# An antibody Fv against a Paenibacillus nucleotidyltransferase family protein

Target sequence: MSKPQLSEELEMGLKALLYAHPEIKRLVLFGSRAKGKARNNSDIDLYVDAGEDSLTIREDVADSTGIVPADVIVPEMLDNSPVLREQIEEHGIDLVKYFGYCK

Starting heavy (H:) and light (L:) chains, each numbered sequentially: VH: QVQLVESGGGLVQPGRSLRLSCAASGFDFSRSNMHWVRQVPGKGLEWVSGILVFVDRIVYADFVKGRFTIARDNAKNSLFLQMNSLRAEDTALYYCAKMDPRGGSSSSDSDVWGQGTTVTVSS VL: AIQMTQSPSSLSASVGDRVTITCRTSQTSYYNLNWYQQKPGKAPKLLIYDVYNLASGVPSRFSGSGYGTDFTLTISSLQPEDFATYFCQQARSGLRAFGQGTKVEIK

In silico complex, binder last:
Amino acid sequence: MSKPQLSEELEMGLKALLYAHPEIKRLVLFGSRAKGKARNNSDIDLYVDAGEDSLTIREDVADSTGIVPADVIVPEMLDNSPVLREQIEEHGIDLVKYFGYCK
Amino acid sequence: QVQLVESGGGLVQPGRSLRLSCAASGFDFSRSNMHWVRQVPGKGLEWVSGILVFVDRIVYADFVKGRFTIARDNAKNSLFLQMNSLRAEDTALYYCAKMDPRGGSSSSDSDVWGQGTTVTVSS
Amino acid sequence: AIQMTQSPSSLSASVGDRVTITCRTSQTSYYNLNWYQQKPGKAPKLLIYDVYNLASGVPSRFSGSGYGTDFTLTISSLQPEDFATYFCQQARSGLRAFGQGTKVEIK
Repeated sequence: MSKPQLSEELEMGLKALLYAHPEIKRLVLFGSRAKGKARNNSDIDLYVDAGEDSLTIREDVADSTGIVPADVIVPEMLDNSPVLREQIEEHGIDLVKYFGYCK
Repeated sequence: QVQLVESGGGLVQPGRSLRLSCAASGFDFSRSNMHWVRQVPGKGLEWVSGILVFVDRIVYADFVKGRFTIARDNAKNSLFLQMNSLRAEDTALYYCAKMDPRGGSSSSDSDVWGQGTTVTVSS
Repeated sequence: AIQMTQSPSSLSASVGDRVTITCRTSQTSYYNLNWYQQKPGKAPKLLIYDVYNLASGVPSRFSGSGYGTDFTLTISSLQPEDFATYFCQQARSGLRAFGQGTKVEIK
């Protein structure tokens, strides 16, 4: 399993997000921080699936990363992006599993 | 109905203070991100400050930090902007806005804005 | 601080014209760029959120595109009610910024 490039502060914010929003089914880190290629000022790329609530919680997800800018993708945004879908599904890190919330 | 109503604007001298109020109705104010935006004559829209609910964080534009204080009172469904050390360049129409696409409305992509309250800073 | 520059500052157009307005940002954003419409004496109204998505009730003649630092609002066939000022807006790290606006006037 690739090691996500998350600071302690980022991990705390994302764990708090998952605690506050149990409707989140998937929270997937992708992009440079999932591939081990992030620099100090890299944005964080997140995919969140909360079913019908995905758009509703999107700003909370973006806010949970503090001063680190986030691009937050929801299922509705994947309809026209097979390359992005592949990045999430083939190269992403499932943070629900990584933090030990799944199963 | 969803509504924001600003008040408290007026004519003040430079260096003085003014407190703006915004009354909210028709939505869950306590769970909404709230912002102040101003529109300066001869310029466009200028974001001033906001309260981010989920992370309980207050943010300010660089030009107003230190002089203005944003606050809210959830019991009264009210947002406030305390403006101290006012300058002529603070003259503007001040809007209260819900710029958070999440919320209880059927459209998470909708904003709510008030009509604005005018602040004039002049000798 | 987020800096945003719109082009053009104003334009004159006729009903039926295709209108294109651009927004350049000082900070990269892929999805946190919105477009607002403002008519005289009225508060701004959200048109497009997250680069591409039409806000509720917004006609399909409006569209958005772009990535990184360069974004575009297009009106495919200008209607009388579209004469207004248009603003781009970016949200980043909890902060917000607006472009200076583009005024669309009757030719």

All structures and outcomes here were computed, so the effects are plausible predictions that no experiment has verified.

## CDR-H2, CDR-L1 and their neighbors

Round 1 tried H:F54V + L:N32R. H:F54 lay against the target's L17, A20, H21 and D60 (target residues carry no prefix), and L:N32 hydrogen-bonded to the A70 backbone. The pair was predicted to diminish binding, and the complex could not be modelled reliably. Valine may have underfilled a partly hydrophobic patch, or arginine crowded the backbone contact.

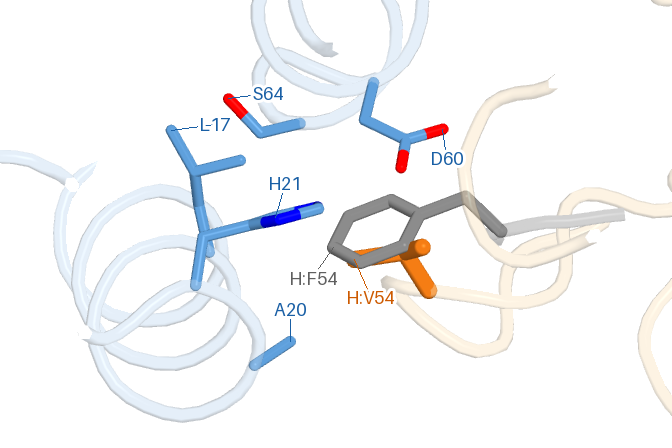
H:F54V near L17, A20, H21 and D60, with the old side chain gray, the new one orange and target residues blue. Only one of the repeated predictions is pictured each time, with dashes for its possible hydrogen bonds; the text follows the consensus of the predictions, so the two can differ.

Round 2 combined H:R57L + L:Y31W. H:R57 grazed G66 and I67, while L:Y31 rested on the strand residues D71 and I73. The variant came out behind in the prediction. Its placement was uncertain, leaving open whether the lost charge or the larger ring mattered.

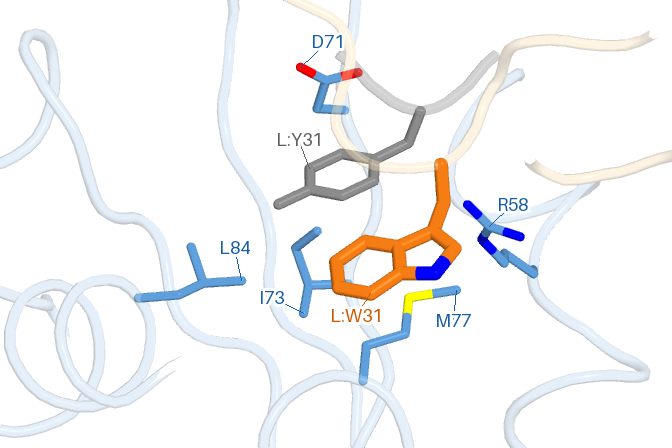
L:Y31W near R58, D71, I73 and M77.

In round 3, H:P101D + L:Y30F replaced a proline that brushed E59 and a tyrosine that leaned on D71 and hydrogen-bonded to it through the backbone. Binding was predicted to diminish, and no dependable structure emerged. An aspartate beside E59 could have been repelled, though the lost tyrosine hydroxyl was another possible cause.

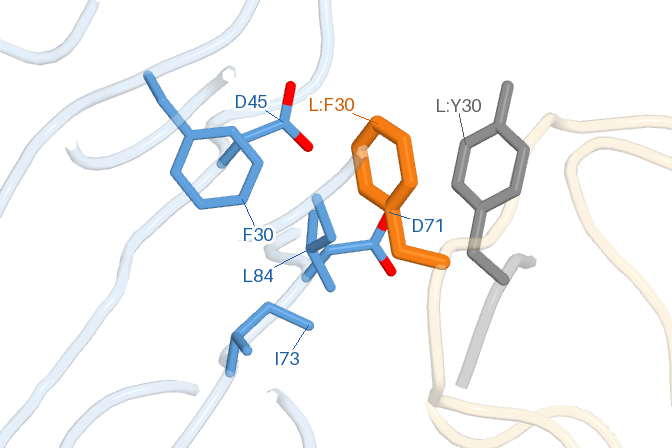
L:Y30F near D45, D71 and I73.

Round 4 made H:N33Y + L:Y30K, changing an asparagine in faint contact with E59 and D63 and the same tyrosine on D71. This also came out behind the starting design in the prediction. Lysine might seem a natural partner for D71, but without a trustworthy arrangement neither mutation could be judged separately.

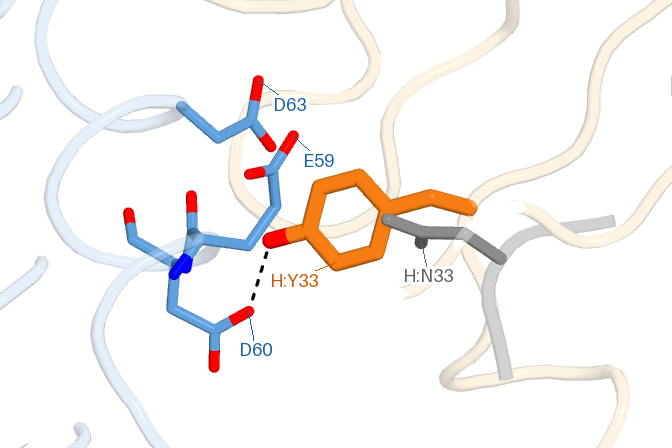
H:N33Y near E59, D60 and D63.

## The acidic helix and adjoining loops

Round 5 introduced H:S108G + L:A91R, in CDR-H3 and CDR-L3, where neither original residue touched the target consistently. The pair was predicted to boost binding greatly and became the current lead. H:G108 stayed clear of the target, while L:R91 reached E59, despite the like charge of R58 nearby. Arginine plausibly suited this acidic helix, but glycine may also have helped by altering its loop.

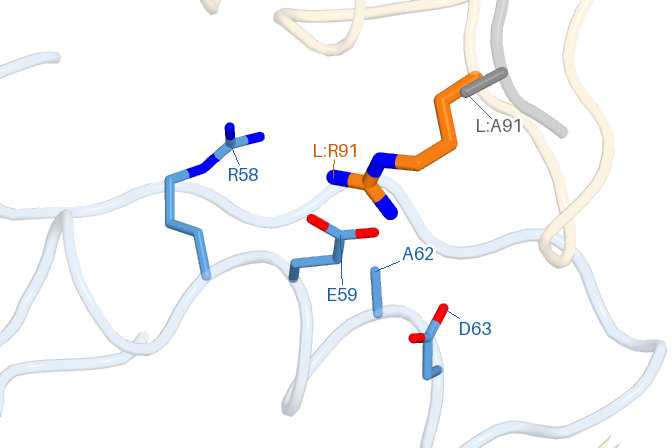
L:A91R near R58, E59, A62 and D63.

Round 6 tested H:L52F + L:Y30H, at residues lying against D63 and D71, respectively. It came out far behind the current lead in the prediction, with no reliable binding position. Phenylalanine may have been too bulky beside the helix, or histidine a poor substitute for tyrosine.

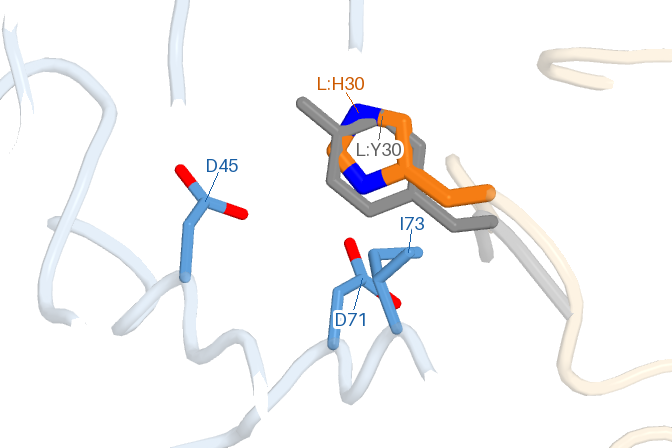
L:Y30H near D45, D71 and I73.

In round 7, L:R92L + L:S93M altered neighbors in CDR-L3. L:R92 formed a salt bridge with D43 and touched P69, and L:S93 nestled against I67, hydrogen-bonding to its backbone. The mutations were predicted to diminish binding sharply. The resulting complex was uncertain, but hydrophobic side chains probably suited these polar contacts poorly.

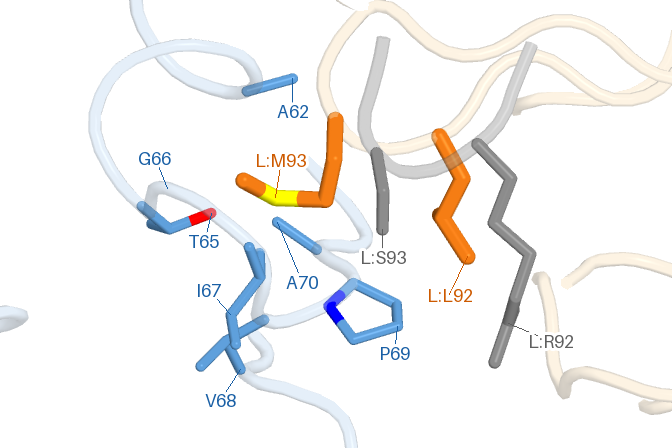
L:R92L + L:S93M near G66, I67, P69 and A70.

Round 8 applied L:Y30R + L:R91Q to the tyrosine on D71 and the arginine on E59. The variant came out behind in the prediction. L:R30 made salt bridges with D45 and D71, while L:Q91 only skimmed E59 and D63. The new bridges apparently did not make up for losing the ring at L:30, the charge at L:91, or both.

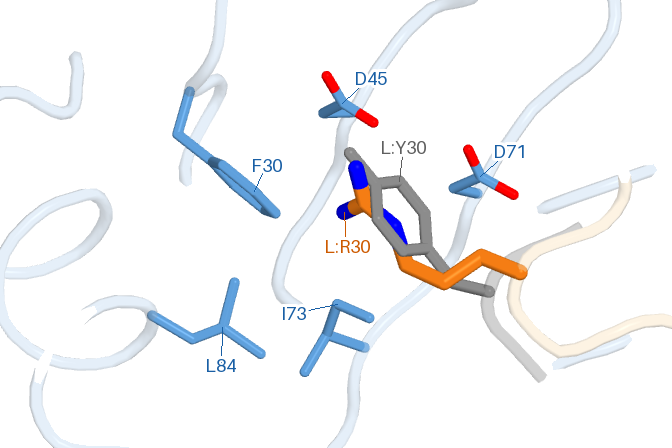
L:Y30R near D45, D71 and I73.

## CDR-L1 and the target strand

Round 9 changed a serine with no lasting target contact, through L:S29I. This was predicted to boost binding and joined the current lead. Isoleucine made no lasting contact either. Elsewhere, the framework residue L:Y67 gained a hydrogen bond to D71, while H:R57 lost one to the G66 backbone and L:R92 lost its bridge to D43. The contacts did not explain the gain, which may have come from a shift in loop shape.

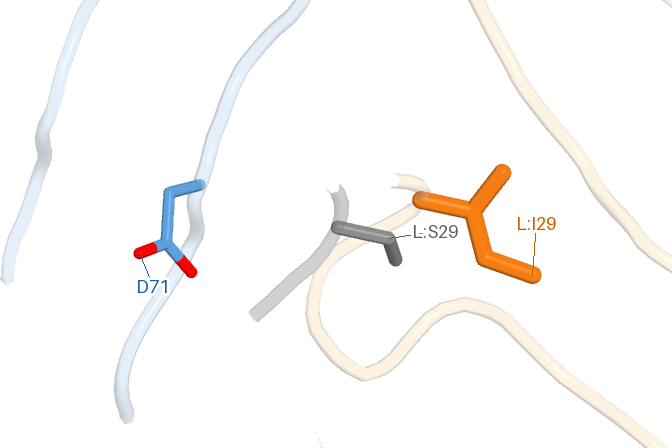
L:S29I near D71.

Round 10 tried L:N32Y alone, at an asparagine then hydrogen-bonded to R58. It came out far behind in the prediction, and the binder could not be placed with confidence. Together with the arginine of round 1, this suggested a tight site suited to a small polar side chain.

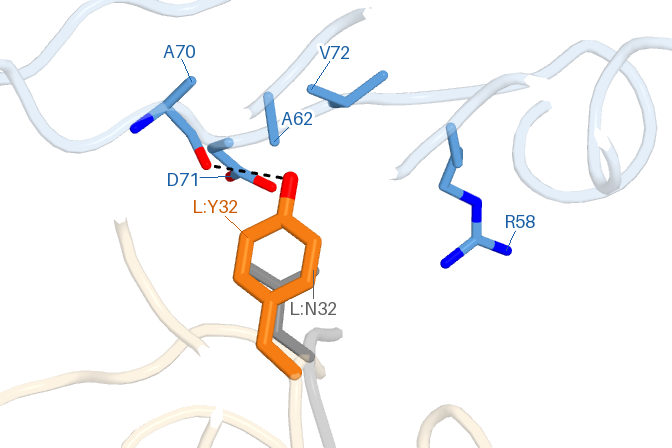
L:N32Y near R58, A62, A70 and D71.

## The heavy-chain loops and their light-chain partners

Round 11 made H:S105R, at a CDR-H3 serine that did not regularly reach the target. The mutation was predicted to boost binding and was kept. H:R105 formed a salt bridge with D53, although H:R102 lost one with D60. The long, positive side chain probably brought another acidic patch within reach.

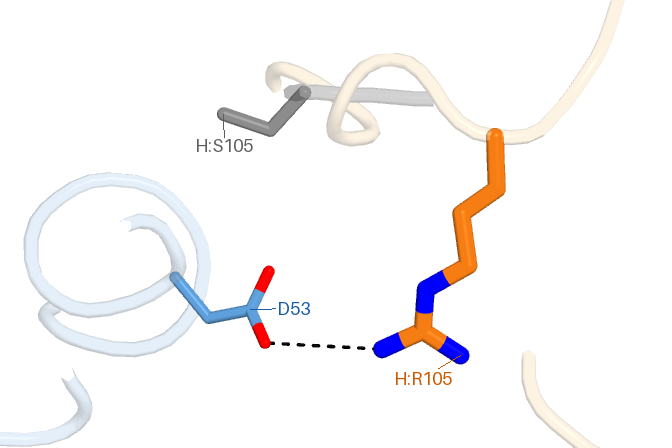
H:S105R near D53, with the old binder laid onto the new pose.

In round 12, H:R102L + L:R96T replaced an arginine lightly touching T56 and another bridging to E59 and D63. The pair was predicted to diminish binding greatly and gave no convincing complex. Removing positive charge opposite the acidic helix was the likely cause, though the share of each arginine was unknown.

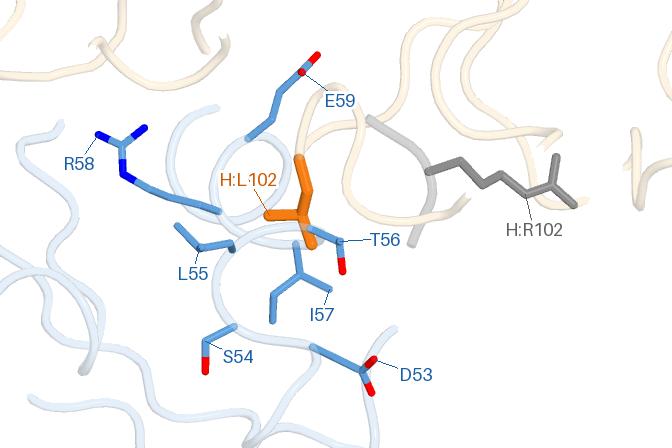
H:R102L near T56, R58 and E59, with the variant laid onto the earlier design's pose.

Round 13 paired H:F54I + L:D50Q. The phenylalanine covered A20, H21 and D60, and the aspartate held R58 in a salt bridge. The variant came out behind in the prediction. H:I54 touched A16, A20 and D60, while L:Q50 hydrogen-bonded to R58 and the L55 backbone. L:R91 gained a bridge to E59, but H:N33 and L:N32 lost their hydrogen bonds to D60 and R58. Giving up either the aromatic ring or the charge pair could have been costly.

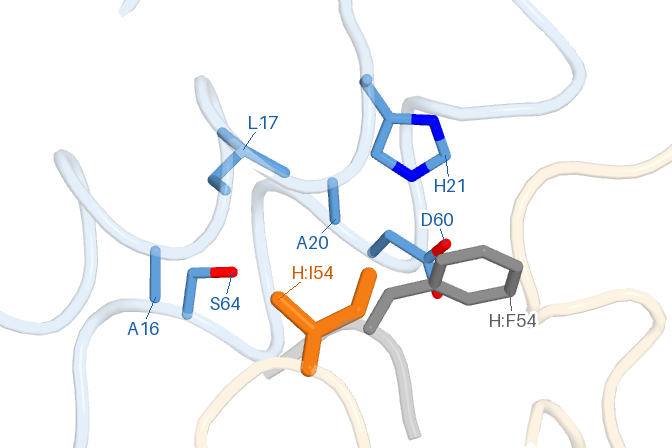
H:F54I near A16, A20, H21 and D60.

Round 14 tested H:N33R, replacing the CDR-H1 asparagine that hydrogen-bonded to D60. It was predicted to diminish binding, even though H:R33 formed salt bridges with E59, D60 and D63, and L:R91 and L:R92 gained bridges to E59 and D43. Meanwhile H:L52, H:V55 and L:R96 all lost their hold on D63. The broad guanidinium group may have displaced these neighbors.

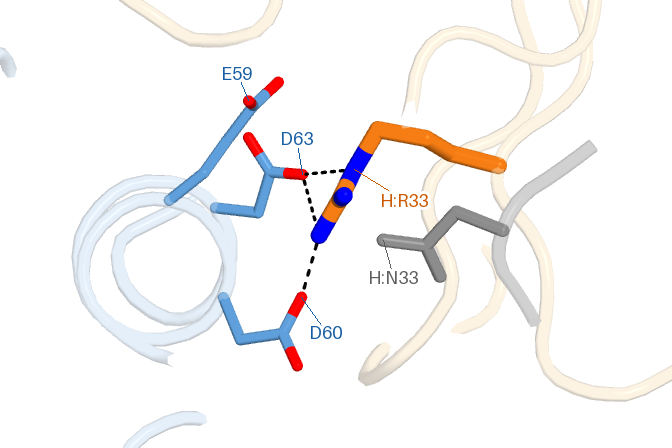
H:N33R near E59, D60 and D63.

Round 15 combined H:N33K + H:L52I, at that asparagine and the leucine resting on D63. The pair came out ahead in the prediction and became the current lead. H:K33 bridged to the same acids as arginine had, but H:I52 and L:R96 stayed on D63. H:F54 gained L17, D63 and S64 while leaving H21, and H:V55 left D63. The slimmer lysine may have supplied charge with less crowding, although its effect could not be separated from that of isoleucine.

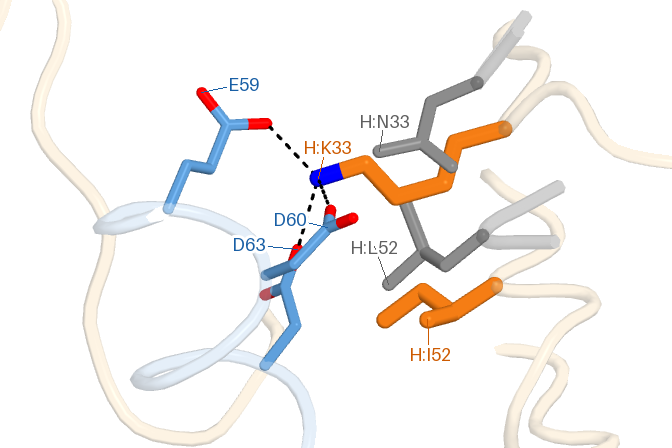
H:N33K + H:L52I near E59, D60 and D63.

Round 16 tried H:P101T + H:R105K. The proline grazed T56 and E59, and the arginine was by then paired with E52. The variant came out about level in the prediction and was not kept. H:T101 hydrogen-bonded to the T56 backbone and H:K105 bridged to D53, while L:R91 lost its bridge to E59. These changes may have offset one another.

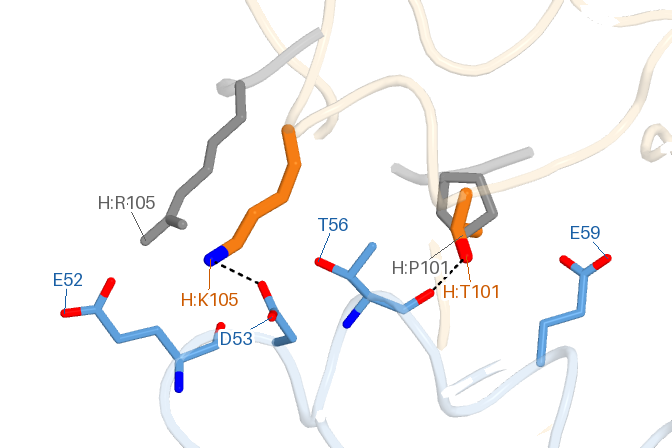
H:P101T + H:R105K near E52, D53, T56 and E59.

## The whole interface

The best design was that of round 15, carrying H:N33K + H:L52I + H:S105R + H:S108G + L:S29I + L:A91R. It came out far ahead of the starting design in the prediction, with a confidently modelled interface.

Final sequences: VH: QVQLVESGGGLVQPGRSLRLSCAASGFDFSRSKMHWVRQVPGKGLEWVSGIIVFVDRIVYADFVKGRFTIARDNAKNSLFLQMNSLRAEDTALYYCAKMDPRGGRSSGDSDVWGQGTTVTVSS VL: AIQMTQSPSSLSASVGDRVTITCRTSQTIYYNLNWYQQKPGKAPKLLIYDVYNLASGVPSRFSGSGYGTDFTLTISSLQPEDFATYFCQQRRSGLRAFGQGTKVEIK

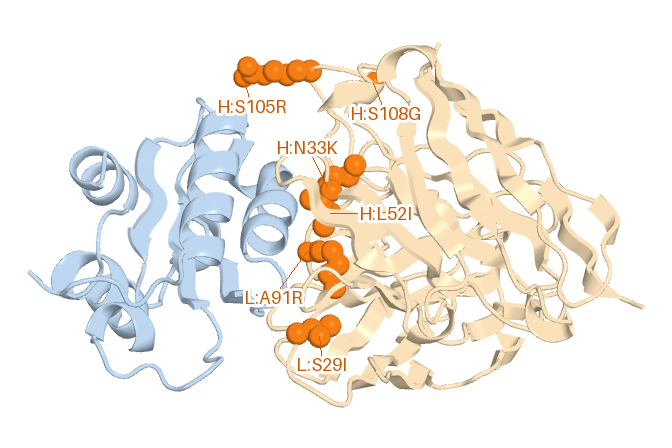
The final complex, with the target pale blue, the binder pale orange and side chains that differ from the start as orange spheres.

Above all, the predictions favored positive charge facing the helical E59, D60 and D63, supplied by H:K33, H:R102, L:R91 and L:R96. They also favored a long basic side chain at H:105, near E52 and D53. The target's R58 was met by the acidic L:D50 and the small, polar L:N32.

Around these charges, the favored design had an aromatic H:F54 on L17 and A20, an aliphatic H:I52 on D63, and L:Y30 and L:Y31 along the strand at D71 and I73. L:R92 and L:S93 held the loop at P69 and I67, and L:I29 helped without steady contact. Many of these preferences rested on paired mutations and so remained tentative.

The predictions argued against bulk at L:32, arginine at H:33, and stripping positive charge from opposite the acidic helix. New salt bridges did not guarantee a better outcome, particularly when they came at the expense of neighboring contacts.